# Nanobody mutations against a PadR family transcriptional regulator

Target, a PadR family transcriptional regulator: MHANDNQFTQLRKGLLEFAILSTLAGARQYVADIMNRLTDTPFETSEGTLYPLLSRLKREELVTYDWVESDVGPPRKYYRLTQIGEARLAQMDEYWHYLYTNIEQLGGNDAKDSTR

Starting nanobody (both chains are numbered sequentially): QVQLVESGGRLVQTGGSLRLSCAASGDTASIYLVGWFRQAPGKEREFVAAIGPLGSRTYYADSVAGRFTISRDNAKNTVALQMNSLKPEDTAIYYCAAADTRSDSPEWDYWGQGTQVTVSS

Structure prediction before any mutation:
């Protein structure tokens, strides 16, 4: 229900895929590691949200995993970017900077600085 | 309406170096990312490297990080890939590609015809 969403909830939702892929840049991560890296950021999420997203990202071939043996339990999934995921992350990261720069320029009002 | 033309592919020895170039022409004002992909026989095309329009942000696949350097010359509207410490595994057709701000596609929007790099033992 969006009536109670704060003004930034939709923006964060639109960027969550980008945030998850960023946690895997140059690193492999267990789900717990992904969640830990998102903690204390605007992208903090629950396992109930994260597992379906990771499953979708795998179906889209942006991520994959290897099973890693564990001394204390069943093997665990260790996620990483695929080559397609690396290309997608480059697109998202550069497009994000493009948007940021354009918005910053639009918000730059020379009249704000005229009294200095 | 963007054309990308690669050049510089050739045969080199293992451990050698090679510089590829990609020239862009046409309606390039909305291109926000230019990069390189490669495809070896019988394999899927894979990402290699990319560079933003100002040249300050660069992106590398793990398989080439530290060995390859992407750069750009905006005066000549070209992007280069410097490949050092080449291995036989780097043998592939190398494609220049570009992404356009006007596209919503997860696929890159423009592709060159490719240039062959062969690394011999």
């Amino acid at each position: 229900m969006h009536a109670n969403d704060n003004q930034f909830t939709q923006l964060r939702k639109g960027l969550l895929e980008f945030a998850i892929l960023s946690t895997l840049a140059g690193a492999r991560q267990y789900v717990a590691d992904i969640m830990n890296r998102l903690t204390d950021t605007p992208f903090e999420t629950s396992e109930g949200t994260l597992y379906p997203l990771l499953s979708r990202l795998k179906r889209e071939e942006l991520v994959t995993y290897d099973w890693v043996e564990s001394d204390v339990g069943p093997p665990r999934k260790y996620y990483r970017l695929t080559q397609i995921g690396e290309a997608r992350l480059a697109q998202m990261d550069e497009y994000w900077h493009y948007l940021y720069t354009n918005i910053e320029q639009l918000g730059g009002n020379d009249a704000k600085d005229s009294t200095r | 309406q963007v054309q990308l033309v690669e050049s510089g592919g050739r045969l080199v020895q293992t451990g050698g170096s090679l510089r590829l170039s990609c020239a862009a022409s046409g309606d390039t004002a909305s291109i926000y990312l230019v990069g390189w992909f490669r495809q070896a026989p019988g394999k899927e095309r894979e990402f290699v490297a990319a560079i933003g329009p100002l040249g300050s942000r660069t992106y590398y696949a793990d398989s080439v990080a530290g060995r390859f350097t992407i750069s750009r010359d905006n005066a000549k509207n070209t992007v280069a890939l410097q490949m050092n410490s080449l291995k036989p595994e780097d043998t592939a057709i190398y494609y220049c590609a570009a992404a356009d701000t006007r596209s919503d596609s997860p696929e890159w929007d423009y592709w060159g015809q490719g240039t062959q790099v062969t690394v011999s033992s």

All structures here are computer models, and the binding outcomes drawn from them are predictions, not measurements.

## Trial 1: L33F and Y59W

The nanobody mutations L33F in CDR1 and Y59W in CDR2 lowered predicted affinity relative to the starting design. L33 had rested against the target's A90, Q91 and E94, while Y59 lay along A90, D93 and E94 and hydrogen-bonded to both acidic residues. The variant could not be placed reliably on the target. The larger side chains may have crowded this helical surface, and tryptophan lacks tyrosine's hydroxyl, but neither effect was tested alone.

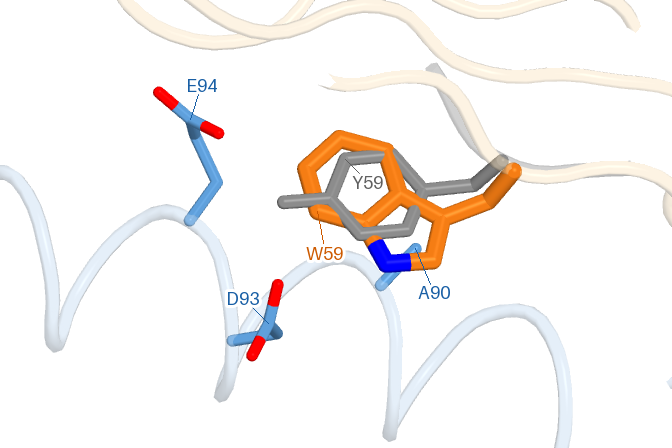
Y59W overlaid on the earlier design's pose, with the old side chain in gray, the new one in orange and target residues A90, D93 and E94 in blue. Only one of the repeated predictions is pictured each time, with dashes for its possible hydrogen bonds; the description keeps to bonds found in a majority of the models.

## Trial 2: G52D

With G52D in CDR2, the nanobody was far less likely to bind, by the model. G52 had only grazed the target's E94, and the variant had no dependable pose. Aspartate probably brought both bulk and a repelling negative charge close to that glutamate.

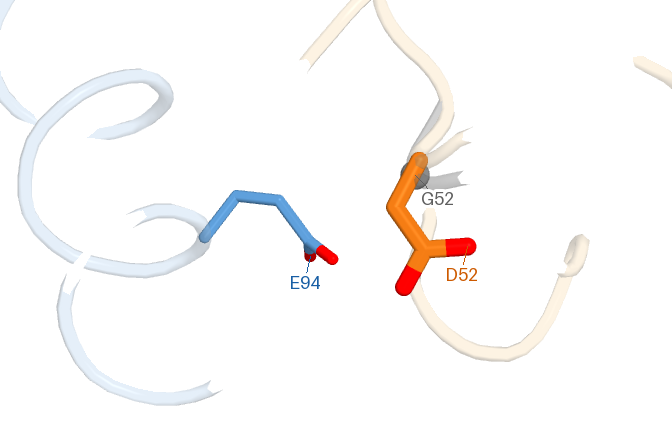
G52D overlaid on the earlier design's pose, beside target E94.

## Trial 3: Y59K and T101Y

Predicted affinity fell sharply when Y59K was paired with T101Y in CDR3. The model found no convincing complex. Lysine might seem a good partner for the target's D93 and E94, but it lacks the flat ring that Y59 laid against them. T101 had touched the target's Y95 and Y98, where a bulky tyrosine may not have fitted. Either mutation could have been responsible.

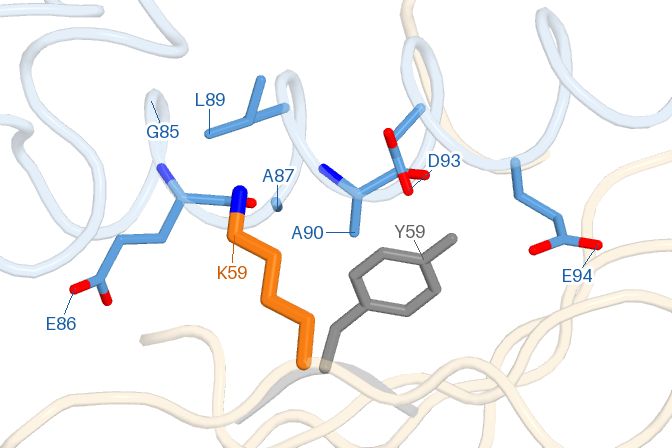
Y59K overlaid on the earlier design's pose, with target residues including A90, D93 and E94.

## Trial 4: L33F and Y59G

Combining L33F with Y59G gave much lower predicted affinity than the starting design. Again the pose was uncertain. Glycine left no side chain to cover the target's A90 or bond to D93 and E94. This variant differed from that of trial 1 only at position 59 and fared worse, suggesting that a large ring there was more useful than an empty space.

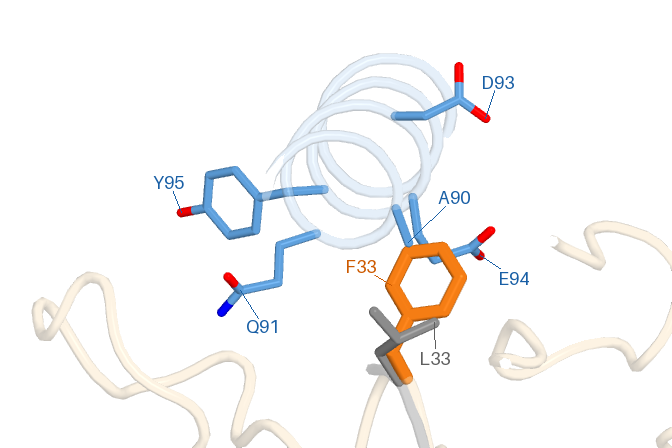
L33F overlaid on the earlier design's pose, with target residues including A90, Q91 and E94.

## Trial 5: L33G and S105A

L33G, together with S105A in CDR3, made binding far less likely, by the model. No trustworthy pose emerged. S105 had merely brushed the target's Q91, whereas L33 had covered A90, Q91 and E94. Losing the leucine's nonpolar surface was the more plausible cause, though the pairing left this unproven.

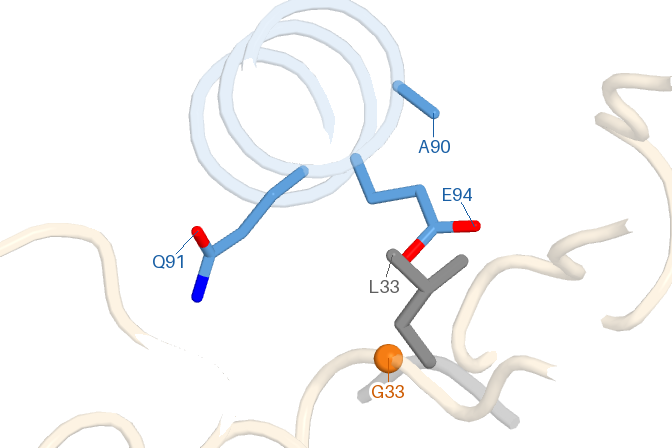
L33G with target residues A90, Q91 and E94.

## Trial 6: L33I and T101A

Predicted affinity rose with L33I and T101A, and this variant replaced the starting sequence as the working design. I33 kept contact with the target's A90 and E94 but not Q91, and A101 kept Y98 but not Y95. Nearby, the nanobody's Y32 gained a hydrogen bond to target Q91 and reached Y98. Its R57 settled against target E94, while its P53 drew away from that residue.

The differently branched isoleucine and smaller alanine may have let their neighbors fit more closely, although their separate contributions were unknown.

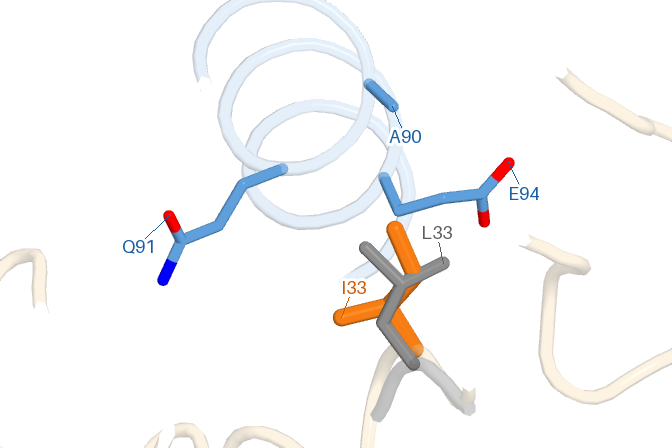
L33I with target residues A90, Q91 and E94.

## Trial 7: G52A

G52A left the nanobody less likely to bind than the working design, by the model. Alanine skimmed the target's E94 just as glycine had, so the contacts did not explain the loss. Since aspartate had also been unfavorable, position 52 may need glycine's small size or backbone freedom.

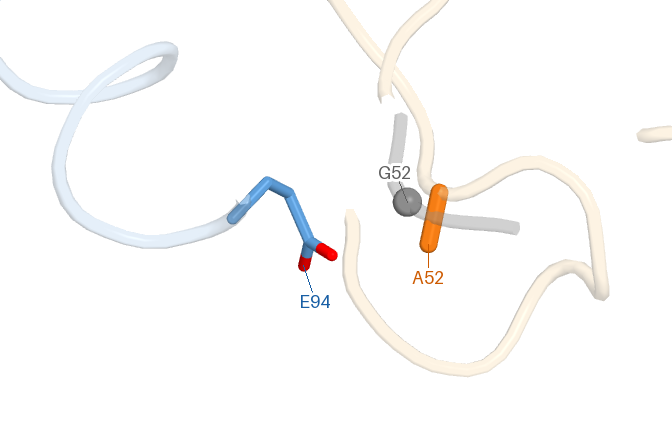
G52A beside target E94.

## Trial 8: P53W

The CDR2 mutation P53W produced higher predicted affinity and joined the working design. Proline had been only at the fringe of the target's E94, and tryptophan made no lasting contact with the target at all. Instead, the nanobody's L54 now met target Y98, and its P106 met target R88. The benefit was probably indirect, perhaps because replacing the rigid proline let the loop and the overall pose adjust.

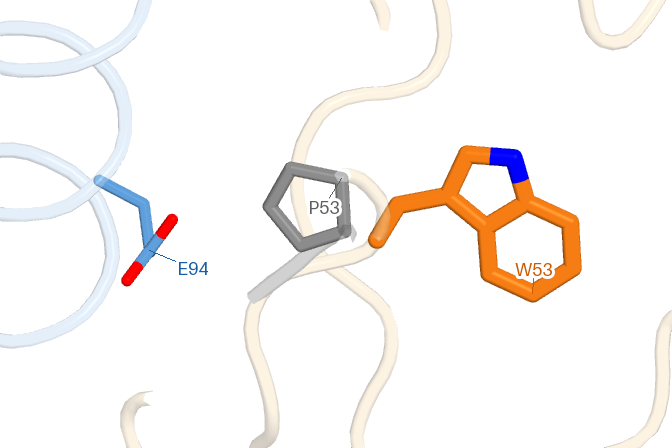
P53W with target E94.

## Trial 9: Y59N and A101V

By the model, a variant carrying Y59N and A101V was much less likely to bind. N59 still touched the target's A90 and hydrogen-bonded to D93, but it lost E94. The nanobody's R57 also lost its salt bridge and packing with target E94, and its Y32 no longer bonded to target Q91.

V101 reached both Y95 and Y98 on the target, while the nanobody's F47 gained contact with target A90 and its G52 backbone bonded to target E94. These additions evidently did not compensate. Asparagine may have been too short to sustain the side-chain network around E94, though valine could also have shifted the fit.

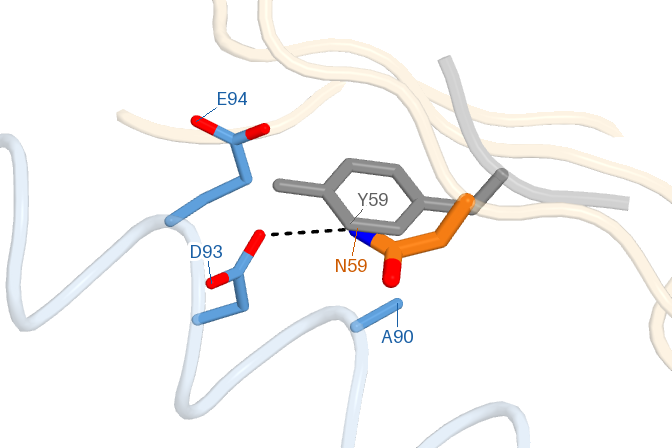
Y59N with target residues A90, D93 and E94.

## Trial 10: E107G

Predicted affinity was essentially unchanged by E107G in CDR3, so the working design kept its glutamate. That residue had scarcely reached the target's Q91, and glycine formed a backbone hydrogen bond to it. However, the nanobody's P106 lost target R88, and its E44 came near the like-charged target E61. The gain and the costs may have canceled.

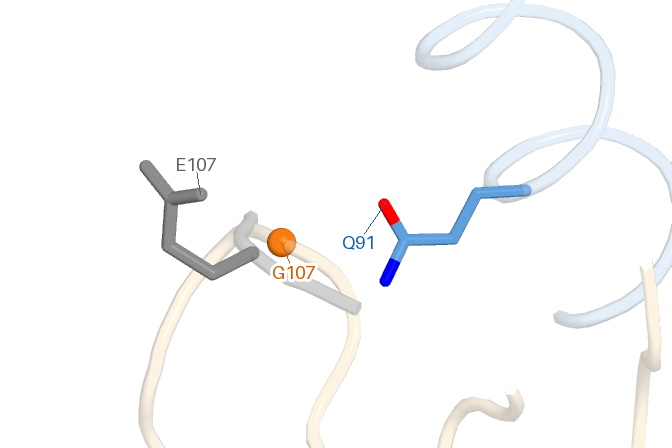
E107G beside target Q91.

## Trial 11: P106L and E107G

Adding P106L and E107G together in CDR3 left predicted affinity about level with the working design, and neither was retained. Leucine kept proline's contact with the target's R88 and extended to M92, while G107 again bonded to target Q91 through its backbone. A nonpolar patch was thus within reach of position 106, but leucine may have covered too little of it to matter.

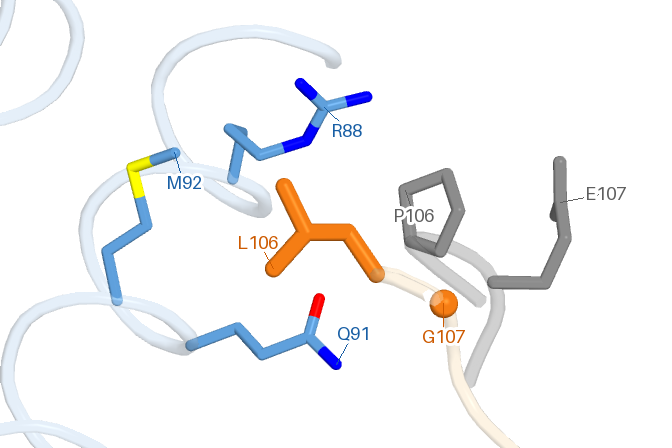
P106L and E107G with target residues R88, Q91 and M92.

## Trial 12: I33V

With I33V, the nanobody was about as likely to bind as before, by the model, and I33 stayed. The shorter valine touched the target's E94 but no longer A90. Packing between nanobody L54 and target Y98 also lapsed, as did that between nanobody R57 and target E94. These contacts seemed individually dispensable, and a smaller branched side chain appeared sufficient at position 33.

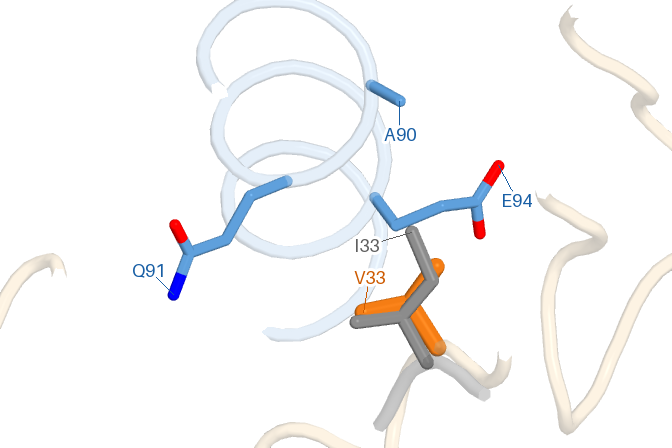
I33V with target residues A90, Q91 and E94.

## Trial 13: Y59M and E107S

Y59M and E107S together gave far lower predicted affinity. Methionine lay against the target's L89 and A90, giving up tyrosine's packing and hydrogen bonds with D93 and E94. Hydrogen bonds from nanobody Y32 to target Q91 and from nanobody R57 to target H97 also disappeared.

S107 made the same kind of backbone bond to target Q91 as the harmless G107. Suspicion therefore fell mainly on methionine, which has no polar group suited to the acidic pair.

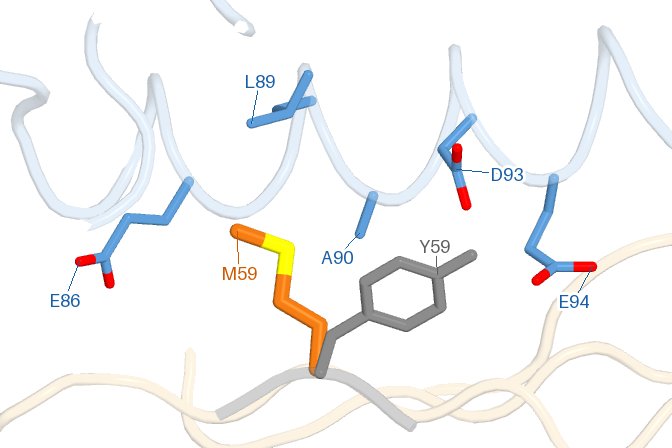
Y59M with target residues including L89, A90, D93 and E94.

## Trial 14: L54Y

The CDR2 mutation L54Y made no appreciable difference to predicted affinity and was not carried forward. Tyrosine leaned against the target's Y98 as leucine had, and found no new partner. This contact seemed to accept either an aliphatic or an aromatic side chain.

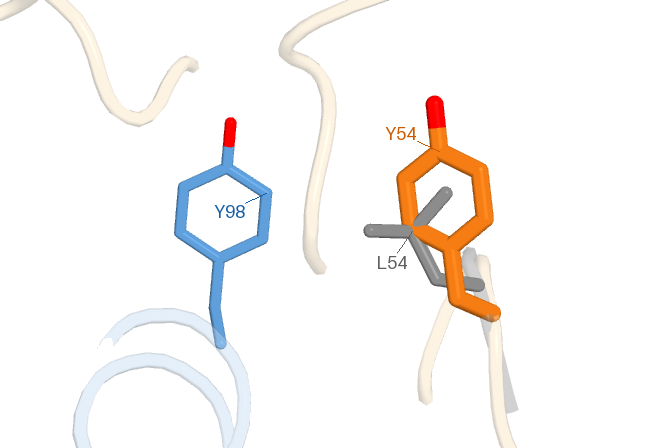
L54Y beside target Y98.

## Trial 15: Y59H and S105A

Predicted affinity held roughly steady with Y59H and S105A, leaving the working design as it was. Histidine rested on the target's A90 and D93 and hydrogen-bonded to E94, though no longer to D93. A105 lost serine's faint contact with target Q91, and that glutamine exchanged its bond with nanobody Y32 for one with the backbone of nanobody E107.

Like tyrosine, histidine combines a single flat ring with a hydrogen-bond donor, which may explain why it was tolerated. The tolerance of S105A here also pointed to L33G as the problem in trial 5.

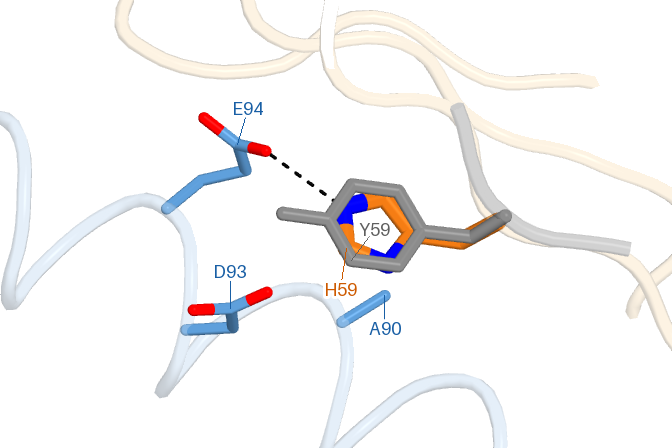
Y59H with target residues A90, D93 and E94.

## Trial 16: A99S and P106W

The CDR3 pair A99S and P106W made the nanobody more likely to bind, by the model, and both entered the working design. A99 had hardly reached the target's Q91, but serine hydrogen-bonded to it. Where proline had met only R88, W106 spread across the target's R88, Q91, M92 and Y95 and bonded to Q91 through its backbone. Meanwhile, nanobody Y32 lost its hydrogen bond to target Q91, and nanobody R57 lost its bond to target H97.

Tryptophan's broad ring plausibly covered the patch more fully than leucine had in trial 11, but the gain could not be divided between it and the new serine.

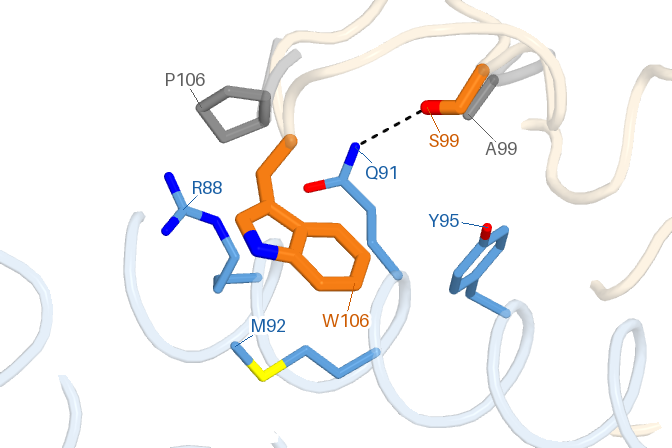
P106W and A99S with target residues R88, Q91, M92 and Y95.

## Trial 17: I33L and R57Y

Predicted affinity was lower with I33L and the CDR2 mutation R57Y, so both were discarded. Leucine touched the target's A90, Q91 and E94, just as isoleucine did in the working design. Y57 kept contact with target H97 but lost arginine's packing and salt bridge with E94. Removing the positive charge was a plausible cause, although restoring leucine also undid part of trial 6.

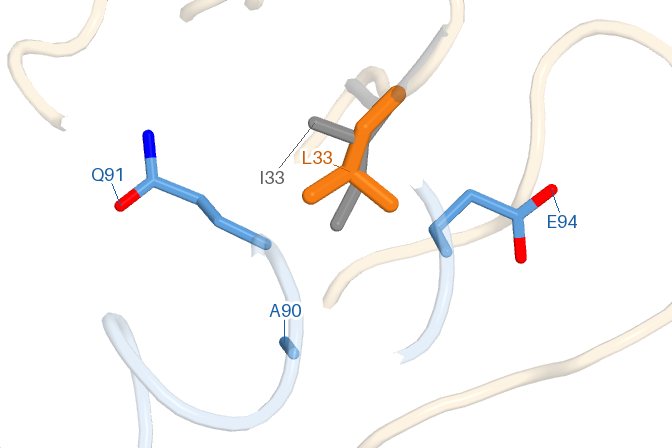
I33L with target residues A90, Q91 and E94.

## The final design

The best design overall came from trial 16 and carried L33I, P53W, A99S, T101A and P106W. Its predicted affinity was much higher than that of the starting nanobody, and its interface was modeled with confidence.

Final nanobody: QVQLVESGGRLVQTGGSLRLSCAASGDTASIYIVGWFRQAPGKEREFVAAIGWLGSRTYYADSVAGRFTISRDNAKNTVALQMNSLKPEDTAIYYCAASDARSDSWEWDYWGQGTQVTVSS

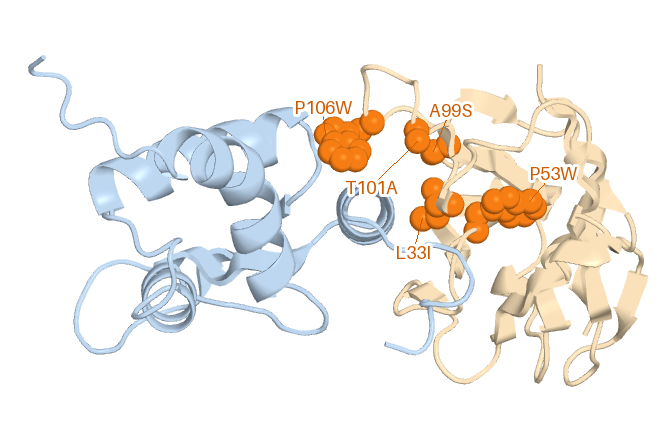
The whole final complex, with the target in pale blue, the nanobody in pale orange and the side chains that differ from the start as orange spheres.

## What this target wants from a binder

The predictions favored a binder that followed the target's helical surface from Q83 to Y98. Around target A90, D93 and E94, they favored a compact ring able to donate hydrogen bonds at nanobody position 59 (tyrosine, with histidine tolerated) and a positively charged R57. Nanobody position 33 suited a branched aliphatic residue such as isoleucine or valine.

Target Q91 was a hub for hydrogen bonds from the nanobody's S99, W108 and W106 backbone, while the W106 ring covered the surrounding R88, M92 and Y95. Near target Y98, the favored nanobody had Y32, a small A101, and leucine or tyrosine at position 54. Its W53 appeared to help indirectly. Its framework residues F37, E46 and F47 contacted the target's Q83 to A87 stretch but were never varied.

The clearest thing to avoid was replacing the nanobody's G52, especially with an acidic residue. The predictions also disfavored variants with phenylalanine or glycine at position 33, tyrosine at 57, tyrosine or valine at 101, or tryptophan, lysine, glycine, asparagine or methionine at 59, though each of these was tested only alongside another mutation.